# Reading a nanobody interface on a Companilactobacillus transcriptional regulator, mutation by mutation

The surface this nanobody covered was mostly helical, a mix of acidic side chains, polar groups and exposed hydrophobic residues on a transcriptional regulator from Companilactobacillus sp. All structures and binding outcomes here came from computation, and none was measured.

Target sequence, possibly one domain of the protein: MIELSKRKLAYLEELYSDYTNINNLIATRVLELDHPWKQTDENIGGGRSSHISRPQEEIVIKRENDIRLQWLLKLQVAGDKAVEQFTDEQQRMYELKYLSNDYYDWEIVGDIMGCSHTSIYRKRYKFLELLGKQIGYC

Starting nanobody: EVQLVESGGGLVQPGGSLRLSCVGSGRTARIKSMGWYRQAPGQEPEFLARITRAGSTKYADSVKGRFTISRDLAKSTVYLQMDYLKPEDTAVYYCNARLFLRGAEAWGQGTQVTVSS

Computed backbone of the complex, before any changes:
Amino acid sequence: MIELSKRKLAYLEELYSDYTNINNLIATRVLELDHPWKQTDENIGGGRSSHISRPQEEIVIKRENDIRLQWLLKLQVAGDKAVEQFTDEQQRMYELKYLSNDYYDWEIVGDIMGCSHTSIYRKRYKFLELLGKQIGYC
Amino acid sequence: EVQLVESGGGLVQPGGSLRLSCVGSGRTARIKSMGWYRQAPGQEPEFLARITRAGSTKYADSVKGRFTISRDLAKSTVYLQMDYLKPEDTAVYYCNARLFLRGAEAWGQGTQVTVSS
């Protein structure tokens, strides 16, 4: 597909937001897989003494089979490749939209950058397209 | 705010190996790249290695082939594997992060590496 739909563009914005926090999302999921304390705690009524020991080999296999972790790693790779390709302008858009913690909408980003609203929408499309290409949307 | 903490320094004999670690915490989404520098007494800081988000690496000629930069799955910890260490490698080793938002940098506190018999 050459052109991105409205729904895919909205989802790509969501993916950039997730990518911004990707290191934490990956680290959290790895910790959950390595330390299943939540599963043990929920089995309180079982009455078993549990000493959780997981061989390194088992942990590696569990990570490789975890659909959530594998998706996060794919998104990390895709986002990293998109960021590497940013023009100076696209880097500024990313900083304002995702890194500033001010939750600017795109029109405000355009105002800060001195762009018309029509111009910022064209630039938004190209910005989202970078990530879209890395995940196979276009 | 990005915080960096180094570890893994110590005393090693010539020809030996060490692996340094640098753990990033805080606003790590702002990190563009991470790298290593060292400073011996009375010397200017020396660049050693850097790794970008996408995995591109750069090494100083003085350490190329002996030092290897890498990172963990979450890319929040960066390592420096140092092989065939020489007395000239004796220095304080610093972790560095280059950041988004006006090109700011973050530095760790440093870890001492001493290579002597």

Numbering runs sequentially along each chain, without an antibody scheme. At the start, the binder's CDR1 touched target Thr20, Gln91 and Leu99, CDR2 reached Tyr19 and Asp80, and CDR3 lay against Val83, Gln91, Tyr94, Glu95 and Leu99. The framework made further contacts.

A script chose the mutations, all in the binder. Each round was built on and compared with the parent sequence, meaning the best design up to that point.

## Round 1

This round changed arginine 27 to tyrosine, arginine 53 to histidine and alanine 54 to tyrosine. Arg53 had hydrogen-bonded to target Tyr19 and rested against Asp80. Arg27 had only grazed target Asn101, and Ala54 had grazed Asp80 and Glu84.

Taken together, the mutations appeared to disfavor predicted binding strongly. No reliable pose emerged, and the parent stayed. Histidine may have lacked arginine's reach, or tyrosine may have crowded position 54.

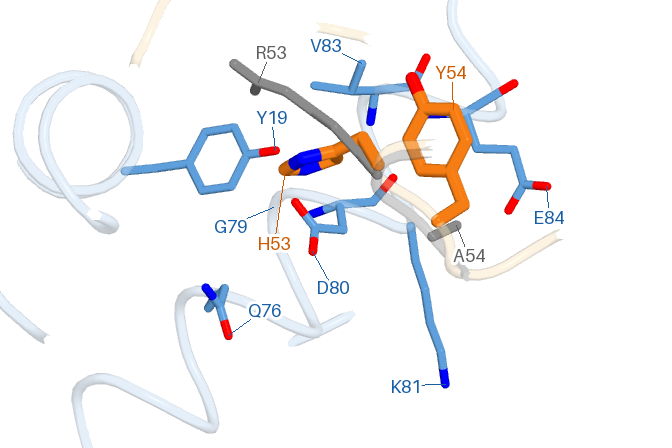
Arginine 53 to histidine and alanine 54 to tyrosine, overlaid on the parent pose near target Tyr19, Asp80 and Glu84, with old side chains gray, new ones orange and target residues blue. Only one of the repeated predictions is pictured each time, with dashes for its possible hydrogen bonds; some don't hold up in repeat predictions, and the text doesn't count them.

## Round 2

Next came arginine 30 to leucine, serine 56 to threonine and leucine 101 to lysine. Arg30 had hydrogen-bonded to the backbone of target Leu99, and Ser56 had brushed Glu84. Leu101 had leaned on target Glu95 and made a backbone hydrogen bond to it.

The set was expected to improve binding, and it became the parent sequence. Leu30 packed against target Leu99, whose backbone now bonded to the binder's Arg27. Thr56 and the unchanged Thr52 both hydrogen-bonded to target Glu84. Lys101 still leaned on Glu95 but lost the backbone bond, and a few packing contacts disappeared elsewhere. Pairing two leucines and giving a carboxylate two hydroxyl partners plausibly helped, though no single mutation could be credited.

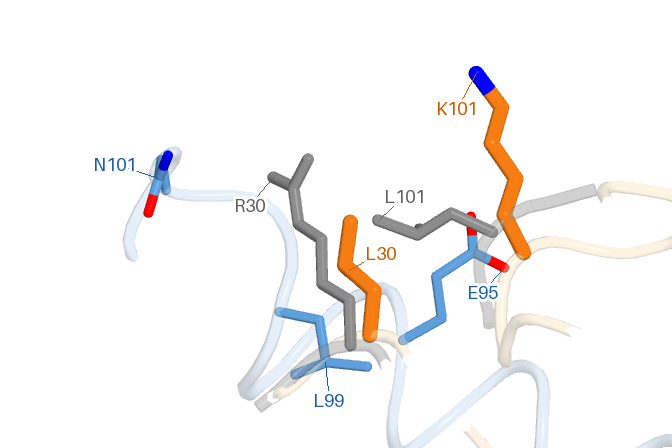
Arginine 30 to leucine and leucine 101 to lysine, with target Glu95, Leu99 and Asn101.

## Round 3

The mutations were arginine 27 to tyrosine, threonine 52 to asparagine and alanine 54 to asparagine. Arg27 had bonded to target Leu99's backbone, Thr52 had bonded to Glu84, and Ala54 had sat against Asp80 and Glu84.

From what the model said, they likely diminished binding, so the parent stood. The nanobody took a different pose, with Tyr27 against target Glu95 and Leu99 and neither asparagine in steady contact. The ring's packing apparently did not repay the lost CDR2 contacts.

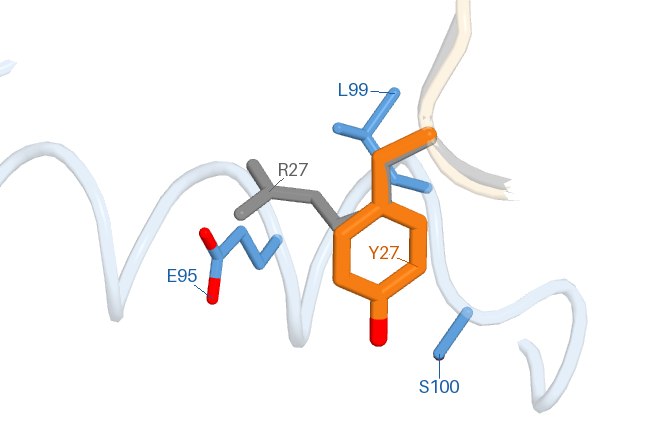
Arginine 27 to tyrosine near target Glu95, Leu99 and Ser100, with the parent overlaid on the new pose.

## Round 4

This variant combined alanine 29 to tryptophan, lysine 32 to asparagine and threonine 56 to tyrosine. Ala29 had skimmed target Thr20 and Leu99, while Lys32 had hydrogen-bonded to Gln91 and Thr56 to Glu84.

As a group, they appeared to disfavor modelled binding heavily, leaving no dependable pose, and were dropped. Two hydrogen bonds were at risk, and the large rings may not have fitted.

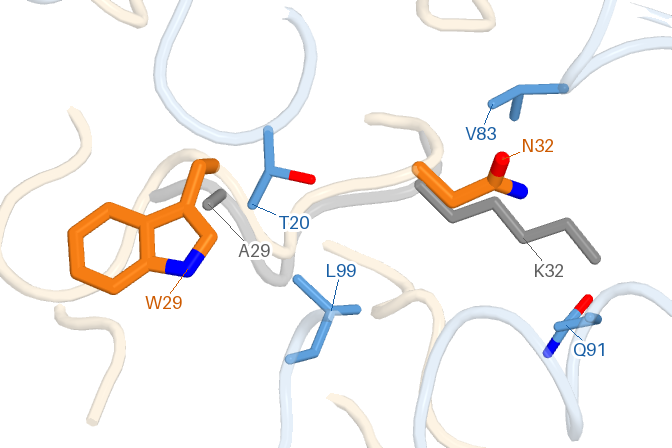
Lysine 32 to asparagine and alanine 29 to tryptophan on the parent pose, near target Thr20, Gln91 and Leu99.

## Round 5

Here the changes were leucine 30 to serine, threonine 56 to aspartate and lysine 101 to arginine. The old residues had touched target Leu99, Glu84 and Glu95, respectively.

The trio was expected to weaken binding greatly and was discarded. The model could not place it with confidence. Serine offered little hydrophobic surface, and aspartate probably set a negative charge beside target Glu84.

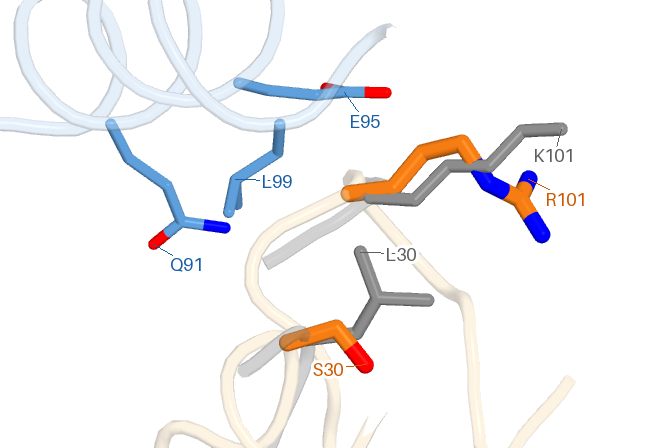
Lysine 101 to arginine and leucine 30 to serine on the parent pose, near target Glu95 and Leu99.

## Round 6

The only mutation was phenylalanine 100 to isoleucine. Phe100 had nestled among target Val83, Gln91, Tyr94 and Leu99, with a backbone hydrogen bond to Gln91.

By the model's account, this likely diminished binding sharply, and phenylalanine stayed. No convincing pose remained. Since isoleucine is also hydrophobic, the site probably needed the size and flat shape of the ring.

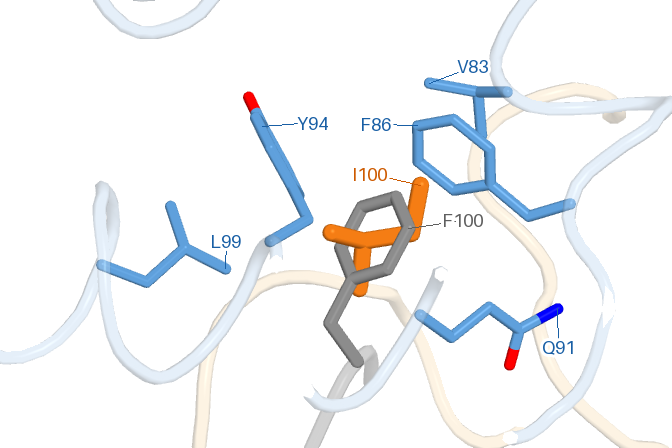
Phenylalanine 100 to isoleucine among target Val83, Gln91, Tyr94 and Leu99.

## Round 7

This round paired lysine 32 to proline with threonine 56 to arginine. Lys32 had lain along target Gln91 and bonded to it, and Thr56 had bonded to Glu84.

The pair appeared to disfavor predicted binding strongly, gave no reliable pose and was set aside. Proline cannot donate a hydrogen bond and restricts the backbone. Arginine suited Glu84 in charge but was perhaps too long.

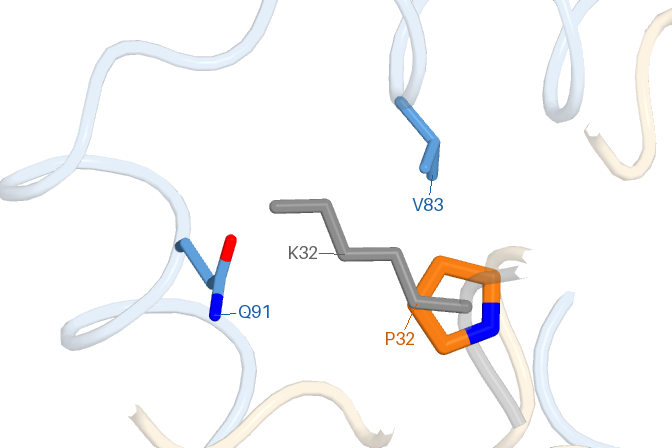
Lysine 32 to proline on the parent pose, near target Val83 and Gln91.

## Round 8

The changes were leucine 30 to methionine and threonine 52 to phenylalanine. Leu30 had rested on target Leu99, and Thr52 had both touched and bonded to Glu84.

They were expected to weaken binding severely, with no trustworthy pose, so the parent held. Methionine is the milder swap, making the bulky, hydroxyl-free ring beside target Glu84 the likelier cause, though this was not isolated.

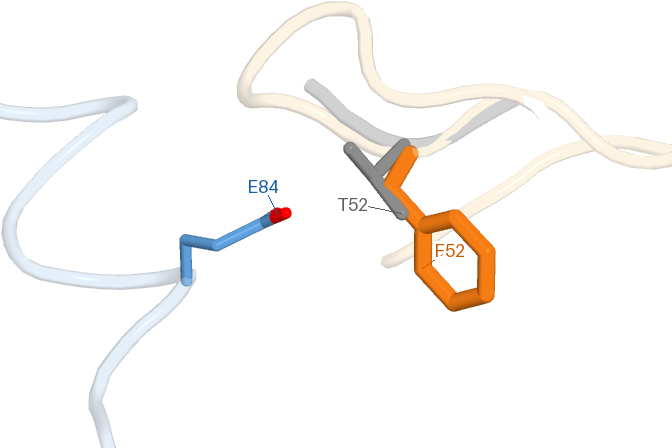
Threonine 52 to phenylalanine on the parent pose, beside target Glu84.

## Round 9

Next were lysine 58 to glutamate and leucine 99 to methionine. Lys58 had made no steady contact, and the binder's Leu99 had just brushed target Gln91.

According to the model, these likely enhanced binding, and both joined the parent sequence. Glu58 stayed clear of the target and Met99 still only brushed Gln91, while the binder's Arg102 gained a salt bridge to target Asp88. The mutated residues' own contacts did not explain the gain.

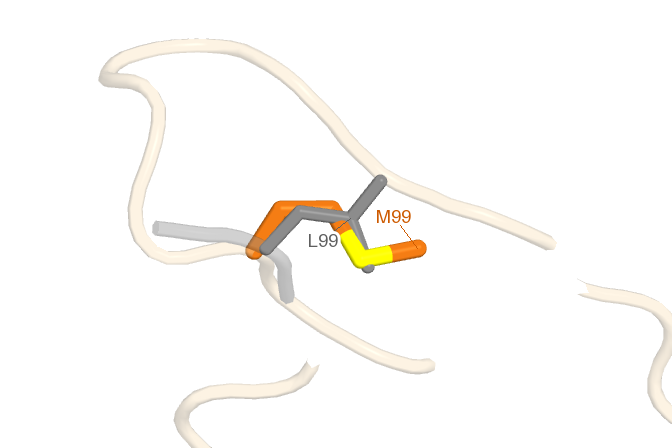
Leucine 99 to methionine, with no target residue close enough to draw.

## Round 10

This variant carried leucine 30 to phenylalanine, arginine 53 to asparagine and lysine 101 to arginine. Leu30 had touched target Leu99, Arg53 had engaged Tyr19 and Asp80, and Lys101 had leaned on Glu95.

Together they appeared to disfavor computed binding by a wide margin and were not kept. The pose shifted. Phe30 still touched target Leu99, Arg101 formed a salt bridge with Glu95, Asn53 bonded to Asn23 and Gln76, and the CDR1 backbone also bonded to Asn23. However, the binder's Arg27 lost its bond to target Leu99, and Lys32 lost Gln91. The new polar contacts seemingly could not replace the original arrangement.

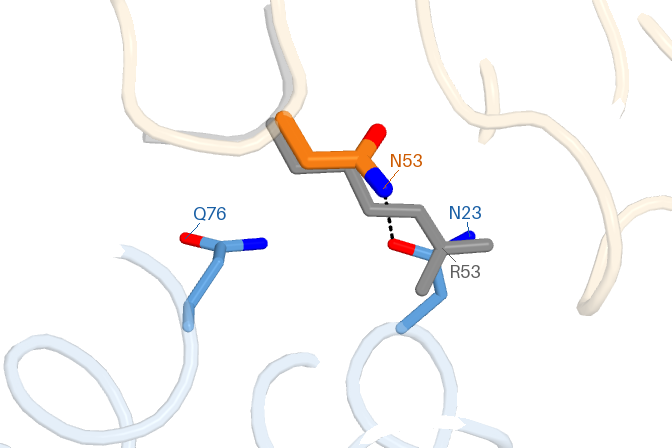
Arginine 53 to asparagine near target Asn23 and Gln76, with the parent overlaid on the new pose.

## Round 11

The single change was threonine 52 to arginine, at a residue that had sat against target Glu84 and hydrogen-bonded to it.

This was expected to weaken binding greatly, and threonine stayed. No pose was convincing despite the complementary charge. As with asparagine and phenylalanine here, the replacement may have been too large for a spot suited to a short hydroxyl side chain.

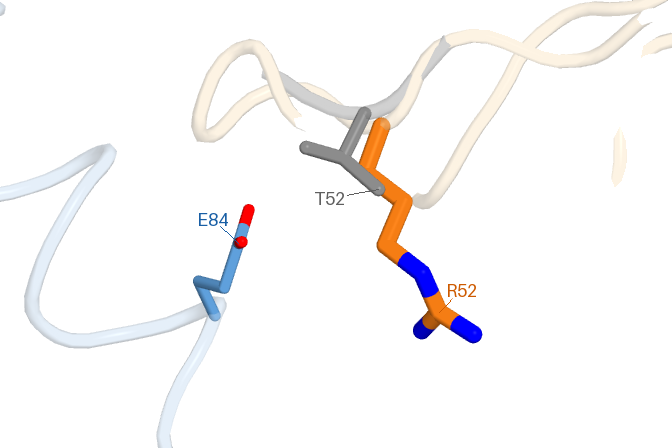
Threonine 52 to arginine on the parent pose, beside target Glu84.

## Round 12

This round combined arginine 53 to asparagine with threonine 56 to asparagine. Their hydrogen-bond partners on the target had been Tyr19 and Glu84, respectively.

From what the model said, the pair likely diminished binding drastically, so it was dropped. The complex had no dependable pose. Asparagine can hydrogen-bond, but probably matched neither arginine's reach nor threonine's geometry.

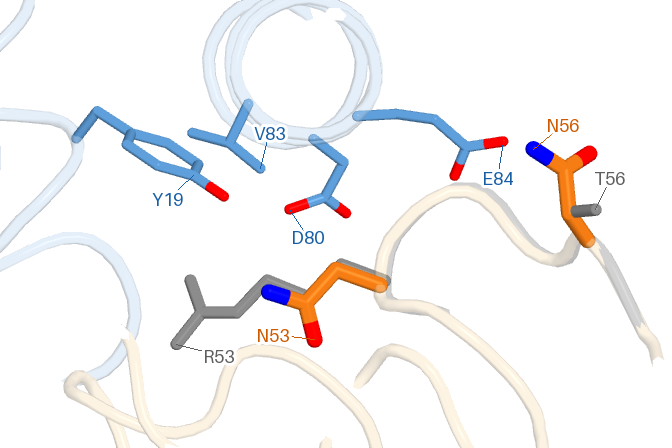
Arginine 53 to asparagine and threonine 56 to asparagine on the parent pose, near target Tyr19, Asp80 and Glu84.

## Round 13

The one mutation was arginine 102 to methionine. Arg102 had packed against target Asp88 and formed a salt bridge with it.

Taken on its own, it appeared to favor predicted binding, and it entered the parent sequence. Met102 only skimmed target Asp88 and Gln91, so the contacts did not account for the improvement. An exposed salt bridge may be worth little once the cost of shedding water is paid.

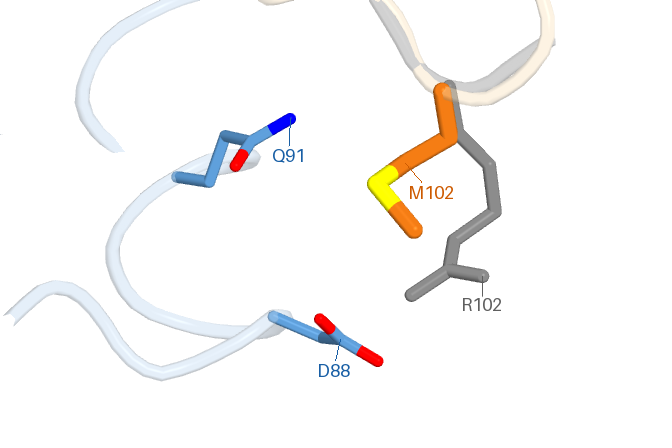
Arginine 102 to methionine near target Asp88 and Gln91.

## Round 14

The mutations were arginine 27 to histidine, arginine 53 to leucine and lysine 101 to arginine. Arg27 had bonded to target Leu99's backbone, Arg53 had engaged Tyr19 and Asp80, and Lys101 had touched Glu95.

The set was expected to weaken binding markedly and was discarded without a reliable pose. Two long hydrogen-bond donors were gone, and leucine likely suited acidic Asp80 poorly.

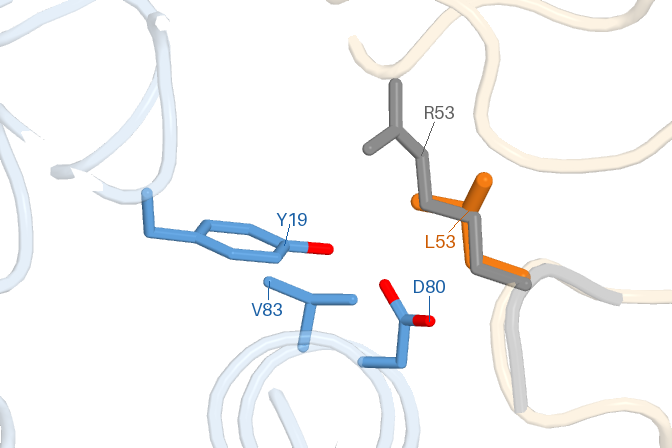
Arginine 53 to leucine on the parent pose, near target Tyr19, Asp80 and Val83.

## Round 15

Next came threonine 28 to lysine, alanine 29 to leucine and arginine 53 to methionine. Thr28 had grazed target Asn23, Ala29 had grazed Thr20 and Leu99, and Arg53 had met Tyr19 and Asp80.

In the model, these likely diminished binding sharply, and the parent remained. No pose was dependable. Methionine kept some of arginine's length without its charge or donors, though added bulk in CDR1 could also have mattered.

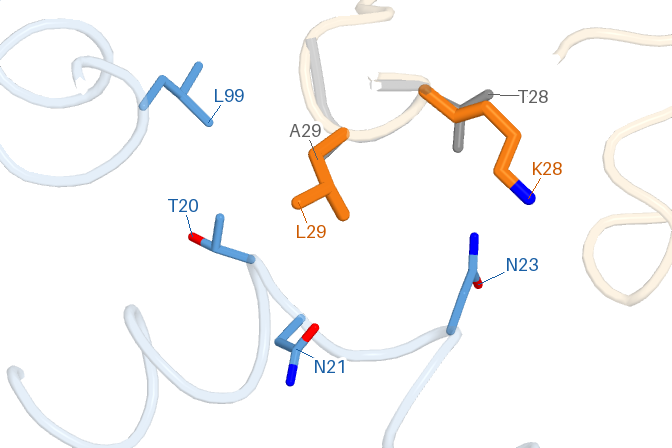
Alanine 29 to leucine and threonine 28 to lysine on the parent pose, near target Thr20, Asn23 and Leu99.

## Round 16

This round paired alanine 54 to asparagine with phenylalanine 100 to leucine. Ala54 had sat against target Asp80 and Glu84, and Phe100 among Val83, Gln91, Tyr94 and Leu99.

The pair appeared to disfavor modelled binding heavily, could not be placed reliably and was dropped. Losing the ring would fit round 6, although asparagine may also have crowded position 54.

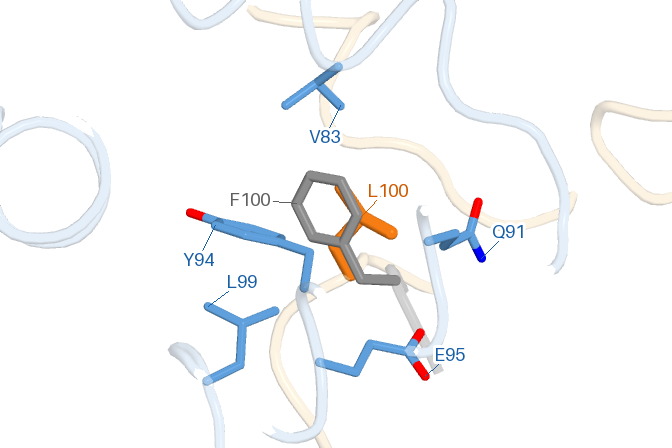
Phenylalanine 100 to leucine among target Val83, Gln91, Tyr94 and Leu99.

## Round 17

The changes were arginine 53 to lysine, threonine 56 to phenylalanine and methionine 102 to valine. Arg53 had bonded to target Tyr19 and Thr56 to Glu84, while Met102 had skimmed Asp88 and Gln91.

They were expected to weaken binding severely, with no convincing pose, and the parent stood. Keeping a positive charge at 53 did not rescue the variant, but the lost hydroxyl at 56 could equally have been responsible.

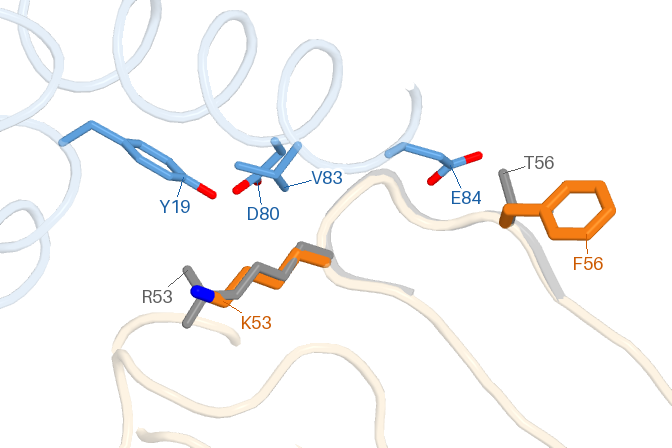
Arginine 53 to lysine and threonine 56 to phenylalanine on the parent pose, near target Tyr19, Asp80 and Glu84.

## Round 18

This variant carried arginine 27 to lysine, alanine 29 to glycine and phenylalanine 100 to lysine. Arg27 had bonded to target Leu99's backbone, Ala29 had brushed Thr20 and Leu99, and Phe100 had occupied the patch around Val83 and Tyr94.

From what the model said, the set likely diminished binding greatly, and it was not kept. No reliable pose emerged, plausibly because a flexible, charged side chain had replaced the ring on a largely hydrophobic patch.

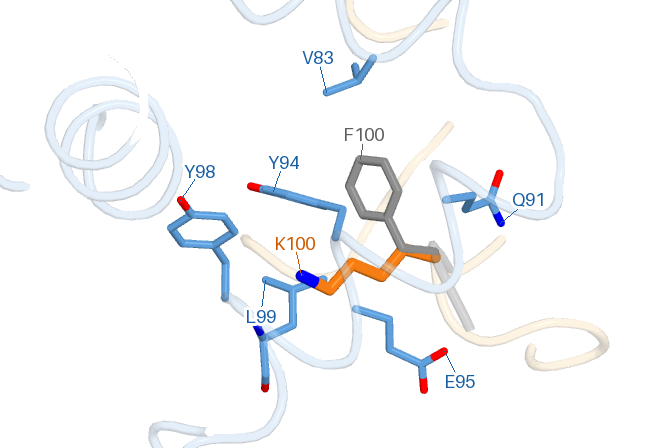
Phenylalanine 100 to lysine on the parent pose, among target Val83, Gln91, Tyr94 and Leu99.

## What this target wants from a binder

The best design came from round 13 and carried Leu30, Thr56, Glu58, Met99, Lys101 and Met102. Its predicted binding was far better than the starting nanobody's, with a confidently modelled interface.

Final sequence: EVQLVESGGGLVQPGGSLRLSCVGSGRTALIKSMGWYRQAPGQEPEFLARITRAGTTEYADSVKGRFTISRDLAKSTVYLQMDYLKPEDTAVYYCNARMFKMGAEAWGQGTQVTVSS

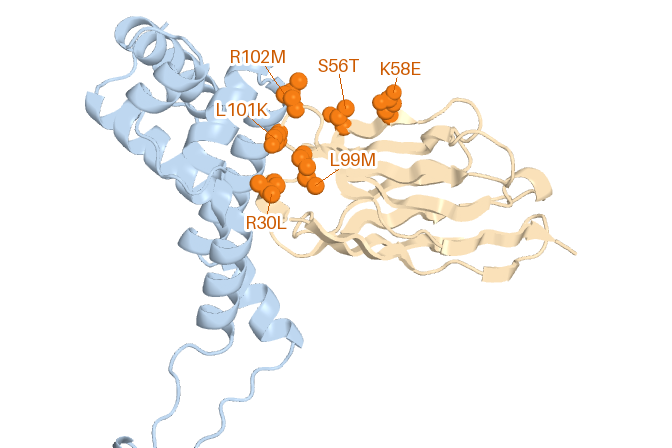
The final complex, with the target pale blue, the binder pale orange and side chains that differ from the start as orange spheres.

The predictions favored an aromatic ring at binder position 100, against target Val83, Gln91, Tyr94 and Leu99, with the binder's Leu30 also covering Leu99. In CDR2 they favored short hydroxyl side chains, Thr52 and Thr56, bonded to target Glu84, with a small Ala54 between them and Arg53 reaching target Tyr19 and Asp80. Binder Arg27, Lys32 and Lys101 completed the interface at target Leu99's backbone, Gln91 and Glu95, respectively. Only positions 52, 100 and 102 were changed alone, so the other preferences are less certain.

The predictions argued against dropping the ring at 100, enlarging the residues at 52, 54 or 56, or replacing Arg53. They also gave no reason to chase every acid on the target with an arginine: it fared far worse than threonine at 52, and at 102 neutral methionine was favored even at the cost of a salt bridge.